# Designing an antibody Fv against the MUA-3 SEA domain

The target is the SEA domain of the transmembrane cell adhesion receptor MUA-3 from Caenorhabditis elegans.

Target sequence: EVQETPFELRVVTRDQRPLMYSTEFGSQKSPSYVEIVELFEKNMARTFGGTSLAPRYVNTKVDYITHPKTKNSSWDQGLLFKYEVQTTKSQSQPIDECELWKQMQASLDRTNGAIGGGSLRVASDTD

Starting heavy (HC) and light (LC) chains, each numbered sequentially: VH: QVQLVQSGAEVKKPGASVKVSCKAFGYPFLFHSIHWVRQAPGQGLEWVGWISPKDGKTNYAQKFQGRVTMTRDTSISTAYMELSRLRSDDTAVYYCARNFGLRSYADIWGQGTMVTVSS VL: DIQMTQSPSSVSASVGDRVTIACRASESIILDLNWYQQRPGKAPQLLIYAARKLKSGVPSRFSGSGSGTDFTLTINSLQPEDFATYYCQQEMDLEWTFGGGTKLEIK

Structure prediction before any mutation:
């Protein structure tokens, strides 16, 4: 009874230190992958818990991590998280993908790019 | 309802230009990139390029570099693709497609615009 | 530029058959692979994303597998509505590339 909405997000720092893609993030069994995914999912839950969508929010599940898509990659800092946001279904009040994105963006704006106010930070417009 | 509605079919002579429009409905136009993909009769899908409605940034397939221009008018939520110096092998259905916000696949496609180039 | 090679170019099959379509990328694209279905005269429709995940509303007889350079779309127990053309598409970089397509025809 859940709706899944797919998103991606480029996370560029952890505790203000640069994140760079490496093969350890391509293995879902690696300790580095497991740790950063748990942190991402926890901080995303905090993100939506502070919104009007909190009663409809179920979970965030990372599908996989890949490297950023830019081809100007002397600045290919970051991990591109591919993930799903799970919400409860309602035919009378369906949740629009754009509404989920707007709530996420508003949260990121309030925390200056820190996901859920935590240690993982997204790129700013000036990066 | 989310949809993309394209302009009607065009018949052009070699050497001319064509401009196809793609009007977006039911979603915030600035948040989603528009891709253009063409399909010649009986052939596969061929990516032409991409435009970001927010800042007008574009990226074109190398094959079309110098002949294609993608623009948008954010006041009417409409993207445009113009292809110049047309030749007979440009005959195709041209689709616009919205990528899903933060994911790089096309979840909404326009109905297609047939462009026929013949002498 | 990442090249996508799709095989076979066509396949003839009967209702109830299992069909497998292959897609190969010229370099690793990790899981950045999508599958589309296109019925005659219609725009393509997304079927599978992230190599393996079904878009909402897609029947469970469709499945995707693979990672890196080699990917597979499998249709278990073909239905009449599955006779269409299928395309893979990479999303690793900003320039999409599609496979050449696989036309699935009724035998």
């Amino acid at each position: 009874e859940v709706q899944e909405t797919p998103f991606e997000l480029r996370v560029v720092t952890r505790d203000q230190r640069p994140l760079m893609y490496s093969t350890e993030f391509g293995s879902q069994k690696s300790p580095s992958y497991v740790e950063i995914v748990e942190l991402f999912e926890k901080n995303m839950a905090r993100t939506f818990g502070g919104t009007s969508l909190a009663p409809r929010y179920v979970n965030t599940k990372v599908d996989y991590i890949t490297h950023p898509k830019t081809k100007n990659s002397s600045w290919d800092q970051g991990l591109l998280f591919k993930y799903e946001v799970q919400t409860t279904k309602s035919q009378s009040q369906p949740i629009d993908e754009c509404e989920l994105w707007k709530q996420m963006q508003a949260s990121l704006d309030r925390t200056n790019g820190a996901i859920g106010g935590g240690s993982l930070r997204v790129a700013s417009d000036t990066d | 309802q989310v949809q993309l509605v394209q302009s009607g079919a065009e018949v052009k002579k070699p050497g001319a230009s064509v401009k196809v429009s793609c009007k977006a409905f039911g979603y915030p136009f600035l948040f989603h990139s528009i891709h253009w993909v063409r399909q010649a009769p009986g052939q596969g899908l061929e990516w032409v390029g991409w435009i970001s409605p927010k800042d007008g940034k574009t990226n074109y397939a190398q094959k079309f570099q110098g002949r294609v221009t993608m623009t948008r008018d954010t006041s009417i939520s409409t993207a445009y693709m113009e292809l110049s110096r047309l030749r007979s092998d440009d005959t195709a259905v041209y689709y616009c497609a919205r990528n899903f916000g933060l994911r790089s696949y096309a979840d909404i496609w326009g109905q297609g615009t047939m462009v026929t180039v013949s002498s | 530029d990442i090249q996508m090679t799709q095989s076979p170019s066509s396949v003839s099959a009967s209702v109830g058959d299992r069909v497998t379509i292959a897609c190969r990328a010229s370099e690793s694209i990790i899981l950045d692979l999508n599958w589309y279905q296109q019925r005659p005269g219609k725009a393509p429709q997304l079927l599978i994303y992230a190599a393996r995940k079904l878009k909402s509303g897609v029947p469970s007889r469709f499945s995707g597998s693979g990672s890196g350079t080699d990917f597979t779309l499998t249709i278990n127990s073909l239905q009449p509505e599955d006779f269409a053309t299928y395309y893979c598409q990479q999303e690793m970089d900003l320039e999409w590339t599609f496979g050449g397509g696989t036309k699935l025809e009724i035998k």

All structures and mutation effects here are inferred from computational predictions rather than measured.

## The light chain at target Tyr64 and the heavy chain at target Cys98

Trial 1. What does LC L31R do? In CDR-L1, Leu31 rests against target Tyr64 and makes a backbone hydrogen bond to it.

Result: Predicted affinity increases, and this design becomes the incumbent. Arginine keeps both contacts and adds a salt bridge to target Asp63. That charge pairing probably explains the gain, although neighboring salt bridges rearrange.

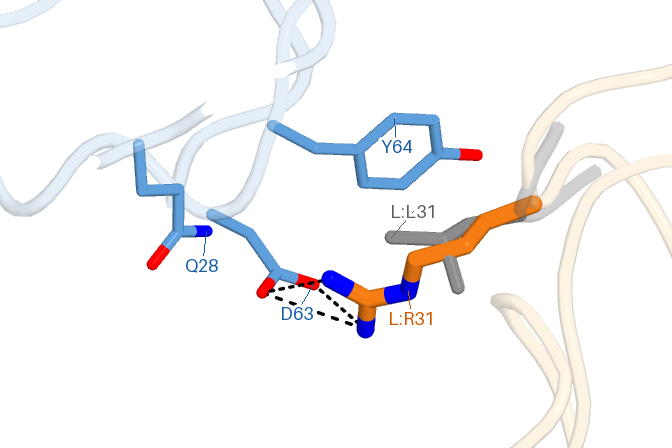
LC L31R beside target Asp63 and Tyr64, with the old side chain gray, the new one orange and target residues blue. In every panel, a dashed line is a polar contact in that particular model; the discussion ignores those that don't recur across predictions.

Trial 2. How does LC R31Y + LC D32Q fare? LC Arg31 contacts target Asp63 and Tyr64, while LC Asp32 hydrogen-bonds to target Tyr64 and Thr66.

Result: The pair is predicted to impair binding and is dropped. Tyrosine touches target Gln28 and Tyr64, and glutamine keeps the Thr66 bond. Losing the salt bridge and both hydrogen bonds to Tyr64 is the likely cost.

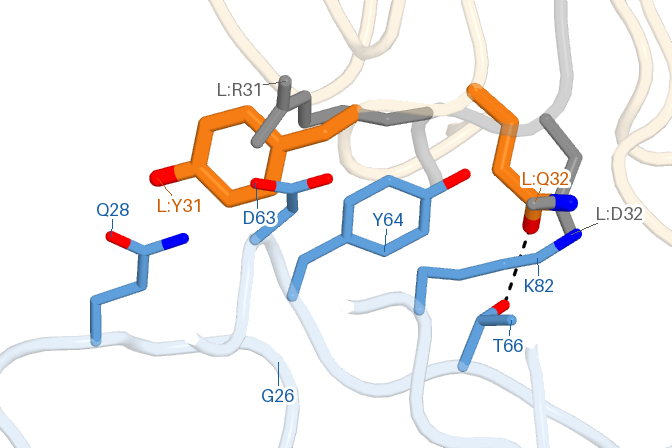
LC R31Y + LC D32Q near target Gln28, Asp63, Tyr64 and Thr66.

Trial 3. What follows from HC F31V? Phe31, in CDR-H1, lies against target Cys98 and Lys102.

Result: The variant is predicted to bind worse, so phenylalanine stays. Valine reaches only target Cys98, suggesting that a short, branched side chain covers too little of this helical surface.

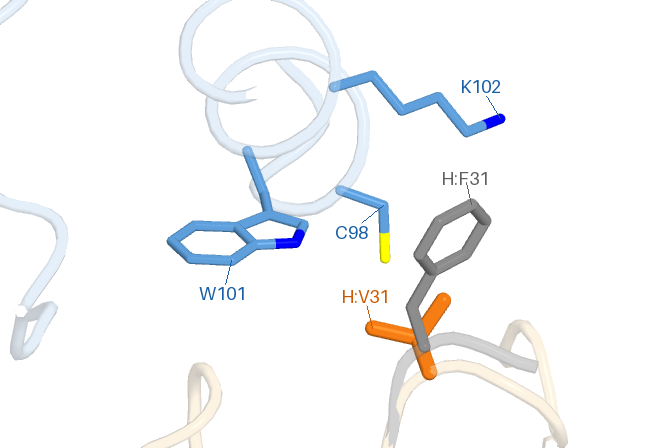
HC F31V beside target Cys98, Trp101 and Lys102.

Trial 4. What happens with LC K53H + LC M92Y? Lys53 in CDR-L2 forms salt bridges with target Asp63 and Glu84, and Met92 in CDR-L3 touches target His67.

Result: The pair is predicted to be neutral, and the incumbent stands. Histidine replaces the salt bridges with a hydrogen bond to target Asp63, while tyrosine still meets His67. The two effects could be small or could cancel.

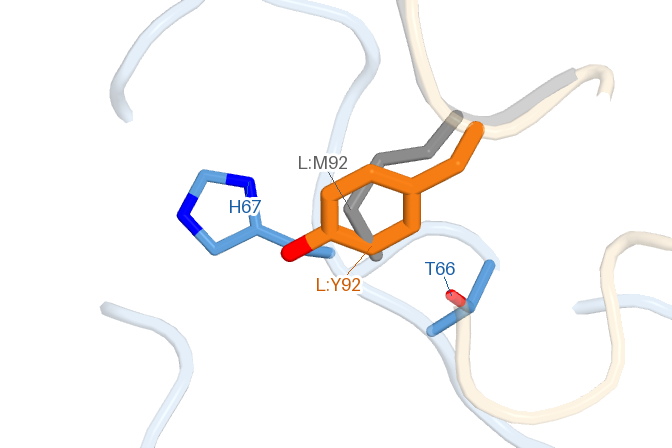
LC M92Y beside target Thr66 and His67.

Trial 5. What is the effect of LC R31L + LC E95H? LC Arg31 engages target Asp63 and Tyr64, whereas Glu95 in CDR-L3 has no consistent target partner.

Result: Predicted affinity is far lower, and the pair is discarded. The antibody cannot be placed reliably, leaving no contacts to interpret. Undoing trial 1 probably hurts, but the starting design also had that leucine, so the histidine may contribute.

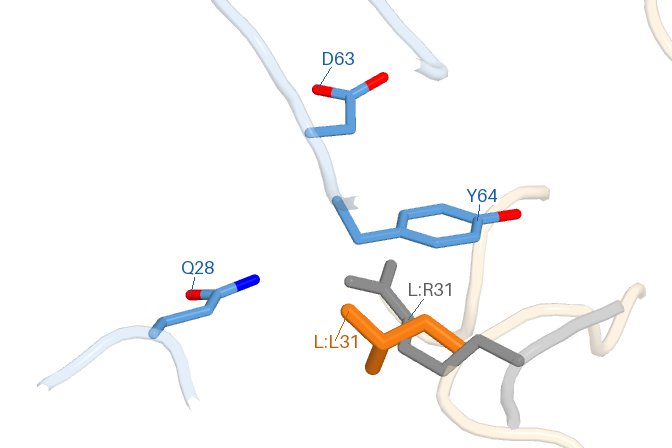
LC R31L near target Gln28, Asp63 and Tyr64.

## The heavy-chain loops around target Glu97 and Trp101

Trial 6. What does HC S52K + HC L102R change? Ser52 in CDR-H2 makes no lasting target contact, and Leu102 in CDR-H3 leans on target Trp101.

Result: The pair is predicted to improve binding and is carried forward. Lysine forms a salt bridge with target Asp127. Arginine touches target Phe7 and Trp101, and its backbone hydrogen-bonds to that of Glu8. Either mutation could supply the gain.

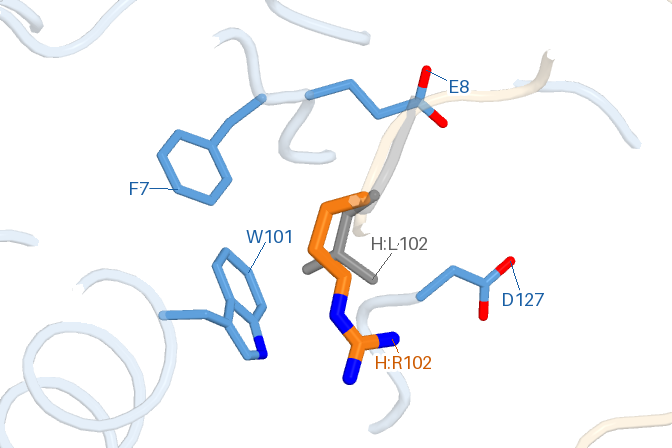
HC L102R among target Phe7, Glu8, Trp101 and Asp127.

Trial 7. How does HC H32Y + HC R103G compare? His32 in CDR-H1 grazes target Glu97. Arg103 in CDR-H3 touches target Pro6, Phe7, Glu8 and the similarly charged Lys82.

Result: Predicted affinity is about the same, and neither mutation is kept. Tyrosine hydrogen-bonds to target Glu97 and contacts Cys98, while glycine gives up most of the arginine's packing. A gain may be offsetting a loss.

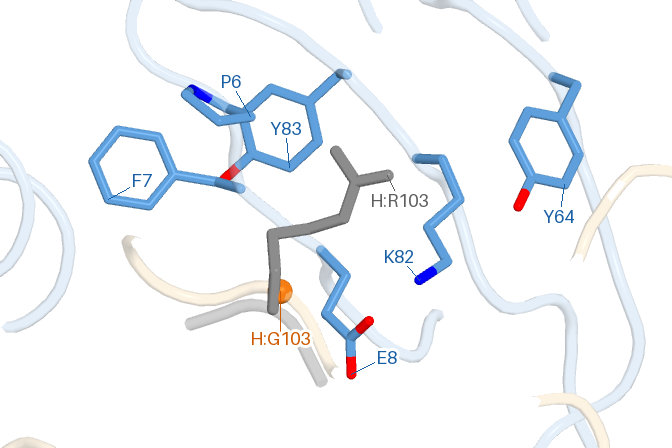
HC R103G near target Pro6, Phe7, Glu8 and Lys82.

Trial 8. What about HC F31M + LC E27S? HC Phe31 now touches target Glu97, Cys98 and Trp101, while Glu27 in CDR-L1 only brushes target Ser73.

Result: The variant is predicted to bind about as well as the incumbent, which stays. Methionine reaches target Cys98 and Lys102, and serine has no regular partner. A long hydrophobic side chain seems able to replace the ring.

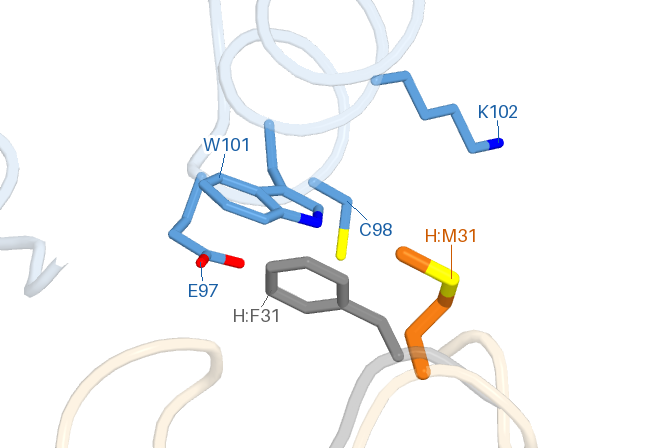
HC F31M beside target Glu97, Cys98, Trp101 and Lys102.

Trial 9. What does HC F31Y do? It adds a hydroxyl to the ring lying against target Glu97, Cys98 and Trp101.

Result: The mutation is predicted to be neutral and is not adopted. Tyrosine preserves that packing and hydrogen-bonds to target Glu97. The new bond may merely repay the cost of displacing water.

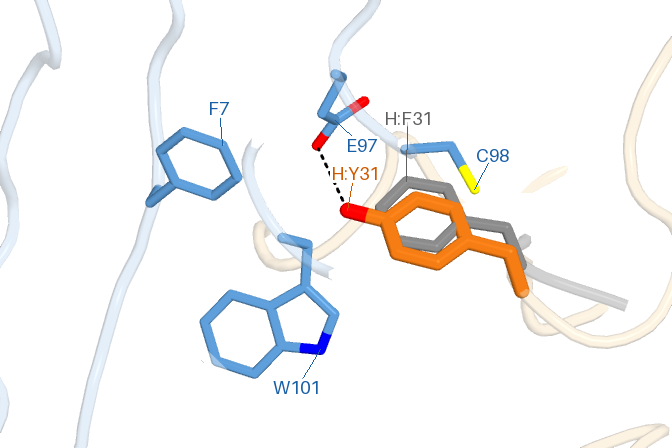
HC F31Y beside target Glu97, Cys98 and Trp101.

Trial 10. How does HC R102Q + LC M92Y fare? HC Arg102 contacts target Phe7, Trp101 and the Glu8 backbone, while LC Met92 meets target His67.

Result: Predicted affinity hardly changes, so the incumbent remains. Glutamine retains the aromatic contacts without the backbone bond, and tyrosine adds a hydrogen bond to target His67. Preserved packing may explain the tolerance.

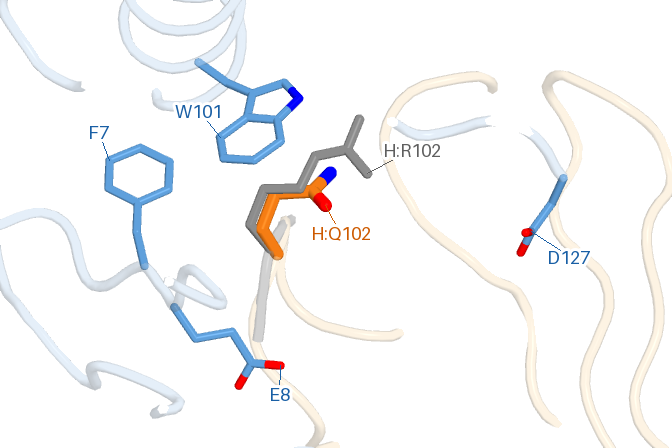
HC R102Q among target Phe7, Glu8 and Trp101.

Trial 11. What comes of HC H32Y + LC M92Y? HC His32 scarcely reaches target Glu97, and LC Met92 rests on target His67.

Result: This combination is predicted to bind better and becomes the incumbent. HC Tyr32 hydrogen-bonds to target Glu97 and lies against it and Cys98, while LC Tyr92 keeps the His67 contact. Fuller packing may help, but neither mutation is tested alone, and both appeared earlier in neutral pairs.

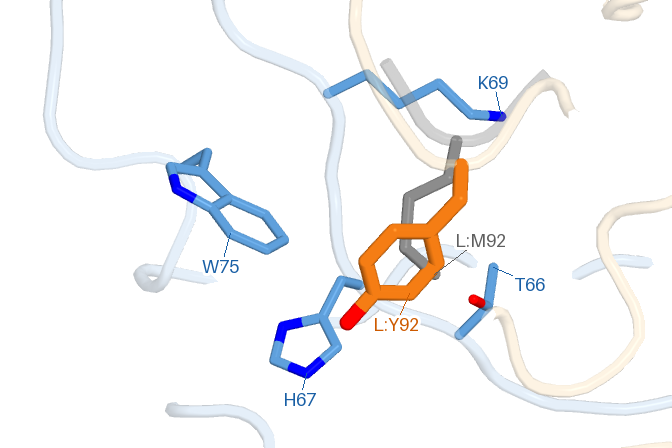
LC M92Y near target Thr66, His67, Lys69 and Trp75.

Trial 12. What is the effect of HC R102M? HC Arg102 now touches target Trp101 and Asp127 and hydrogen-bonds to the backbones of Glu8 and Thr126.

Result: Predicted affinity is essentially unchanged, and arginine stays. Methionine keeps the backbone bond to target Glu8 and the packing against Trp101, suggesting that positive charge is dispensable here.

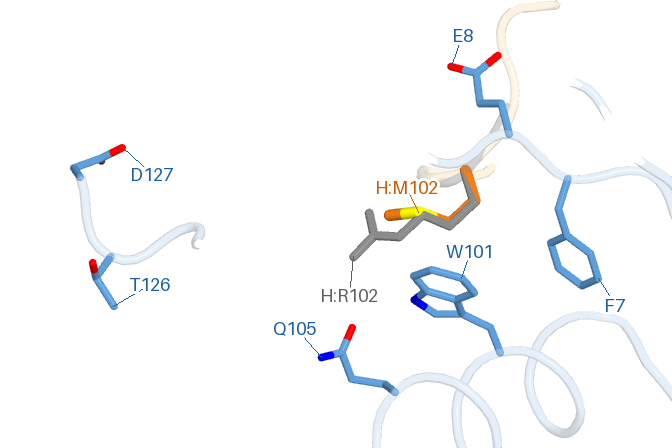
HC R102M among target Glu8, Trp101, Thr126 and Asp127.

## CDR-H3 and the light-chain loops around target Tyr64 and Lys69

Trial 13. What happens with HC R103S + LC E91Y? HC Arg103 bonds to the backbone of target Pro6 and pairs with Glu97. Glu91 in CDR-L3 forms salt bridges with target Lys69 and Lys82.

Result: Predicted affinity decreases sharply, and the pair is rejected. Serine makes only glancing contacts, while tyrosine hydrogen-bonds to target Tyr64 and touches Lys69. Removing salt bridges at both positions probably outweighs the new bond.

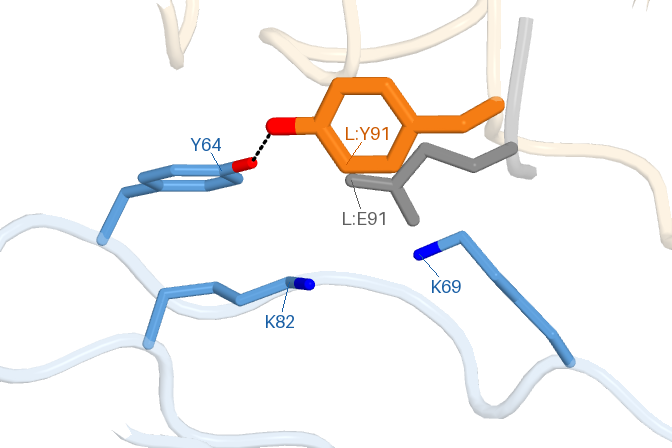
LC E91Y beside target Tyr64, Lys69 and Lys82.

Trial 14. How does HC T58W + LC D32Q compare? Thr58 in CDR-H2 has no persistent target contact, whereas LC Asp32 hydrogen-bonds to target Tyr64 and Thr66.

Result: The pair is predicted to be deleterious and is set aside. Tryptophan finds no stable partner. Glutamine touches target Lys82 but loses the Tyr64 bond, as in trial 2, making it the likelier cause, though it is never tested alone.

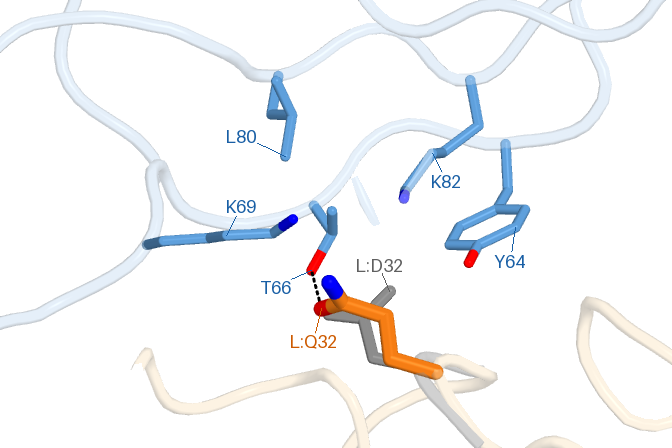
LC D32Q beside target Tyr64, Thr66 and Lys82.

Trial 15. What does HC R103I + LC L94W do? HC Arg103 engages target Pro6 and Glu97, and Leu94 in CDR-L3 lies along target Lys69, Thr70 and Lys71.

Result: Predicted affinity is similar, leaving the incumbent in place. Isoleucine contacts target Pro6 and Phe7, and tryptophan covers Thr70 and Lys71. Nonpolar packing may compensate for the lost polar bonds.

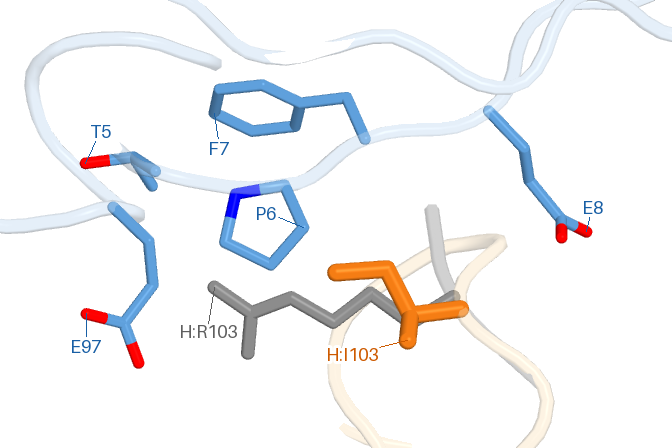
HC R103I near target Pro6, Phe7 and Glu97.

Trial 16. What follows from HC R102M + LC E91D? HC Arg102 contacts target Glu8, Trp101, Thr126 and Asp127, while LC Glu91 bridges target Lys69 and Lys82.

Result: The variant is predicted to bind worse and is not kept. Methionine again holds target Glu8 and Trp101, while aspartate keeps the Lys82 salt bridge but loses the one to Lys69. Since HC R102M alone was neutral, LC E91D is implicated, probably because aspartate is too short to span both lysines.

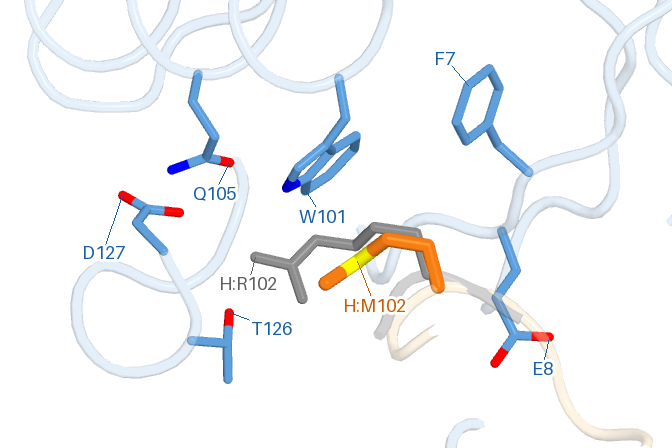
HC R102M near target Glu8, Trp101, Thr126 and Asp127.

Trial 17. What about LC R31F + LC Y92I? LC Arg31 pairs with target Asp63 and contacts Tyr64, while LC Tyr92 sits against target His67.

Result: The pair is predicted to impair binding severely, and the incumbent stands. Contacts with target Tyr64 and His67 survive, but the Asp63 salt bridge disappears, the antibody shifts, and HC Phe100 loses much of its packing. Either mutation could drive the shift.

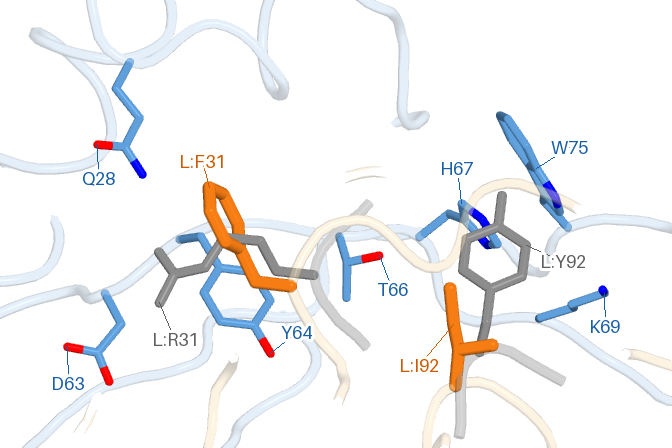
LC R31F + LC Y92I near target Asp63, Tyr64 and His67.

Trial 18. How does HC F100L + LC I30W fare? Phe100 in CDR-H3 nestles among target Phe7, Glu97, Cys98 and Trp101. Ile30 in CDR-L1 touches target Tyr21, Tyr64 and Thr66.

Result: Predicted affinity is much lower, and both mutations are dropped. Leucine retains only target Phe7 and Glu97. Tryptophan hydrogen-bonds to target Tyr21 but trades Tyr64 for His67. Poorer shape matching at either site could be responsible.

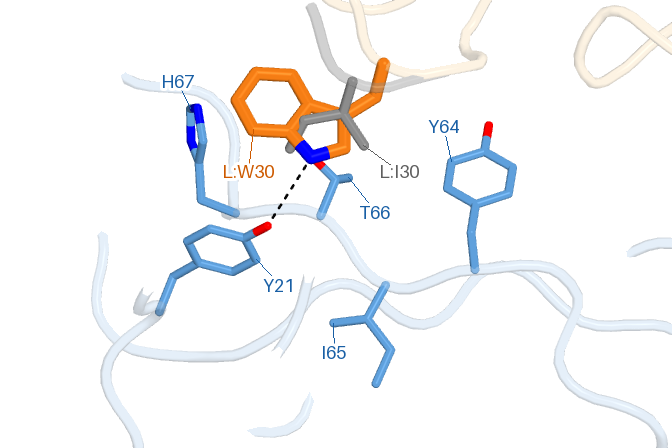
LC I30W beside target Tyr21, Tyr64, Thr66 and His67.

## The whole interface

The best design comes from trial 11 and is predicted to bind far better than the start. It carries HC H32Y + HC S52K + HC L102R + LC L31R + LC M92Y.

Final sequences: VH: QVQLVQSGAEVKKPGASVKVSCKAFGYPFLFYSIHWVRQAPGQGLEWVGWIKPKDGKTNYAQKFQGRVTMTRDTSISTAYMELSRLRSDDTAVYYCARNFGRRSYADIWGQGTMVTVSS VL: DIQMTQSPSSVSASVGDRVTIACRASESIIRDLNWYQQRPGKAPQLLIYAARKLKSGVPSRFSGSGSGTDFTLTINSLQPEDFATYYCQQEYDLEWTFGGGTKLEIK

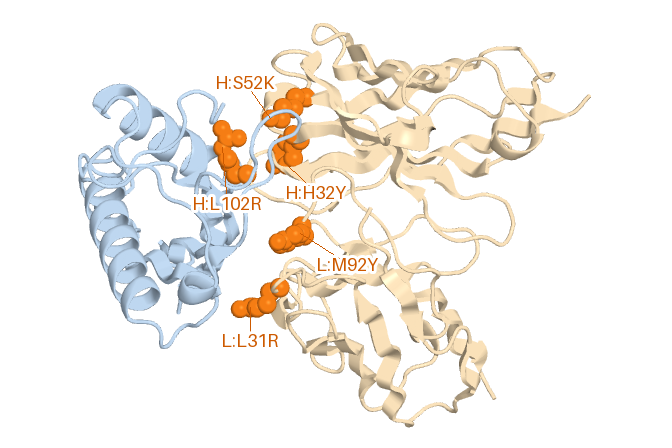
The final complex, with the target pale blue, the binder pale orange and side chains that differ from the start as orange spheres.

On the light chain, the predictions favor complementary charges with suitable reach. The clearest cases are LC Arg31 for target Asp63 and LC Glu91 for target Lys69 and Lys82. Paired mutations also support LC Asp32 and LC Ile30 against target Tyr64 and Thr66, and LC Tyr92 against target His67.

On the heavy chain, they favor broad packing over target Glu97, Cys98 and Trp101. This means phenylalanine, tyrosine or methionine at HC position 31 and, on paired evidence, HC Tyr32 and HC Phe100. HC position 102 accepts several long side chains that reach target Trp101, and HC position 103 tolerates some substitutions. The separate value of HC Lys52 is unresolved.

The predictions argue against valine at HC position 31, removing the charge at LC position 31, and shortening LC Glu91. With less certainty about the individual mutations, they also disfavor leucine at HC position 100 and, on the LC, tryptophan at 30, glutamine at 32, tyrosine at 91 and isoleucine at 92.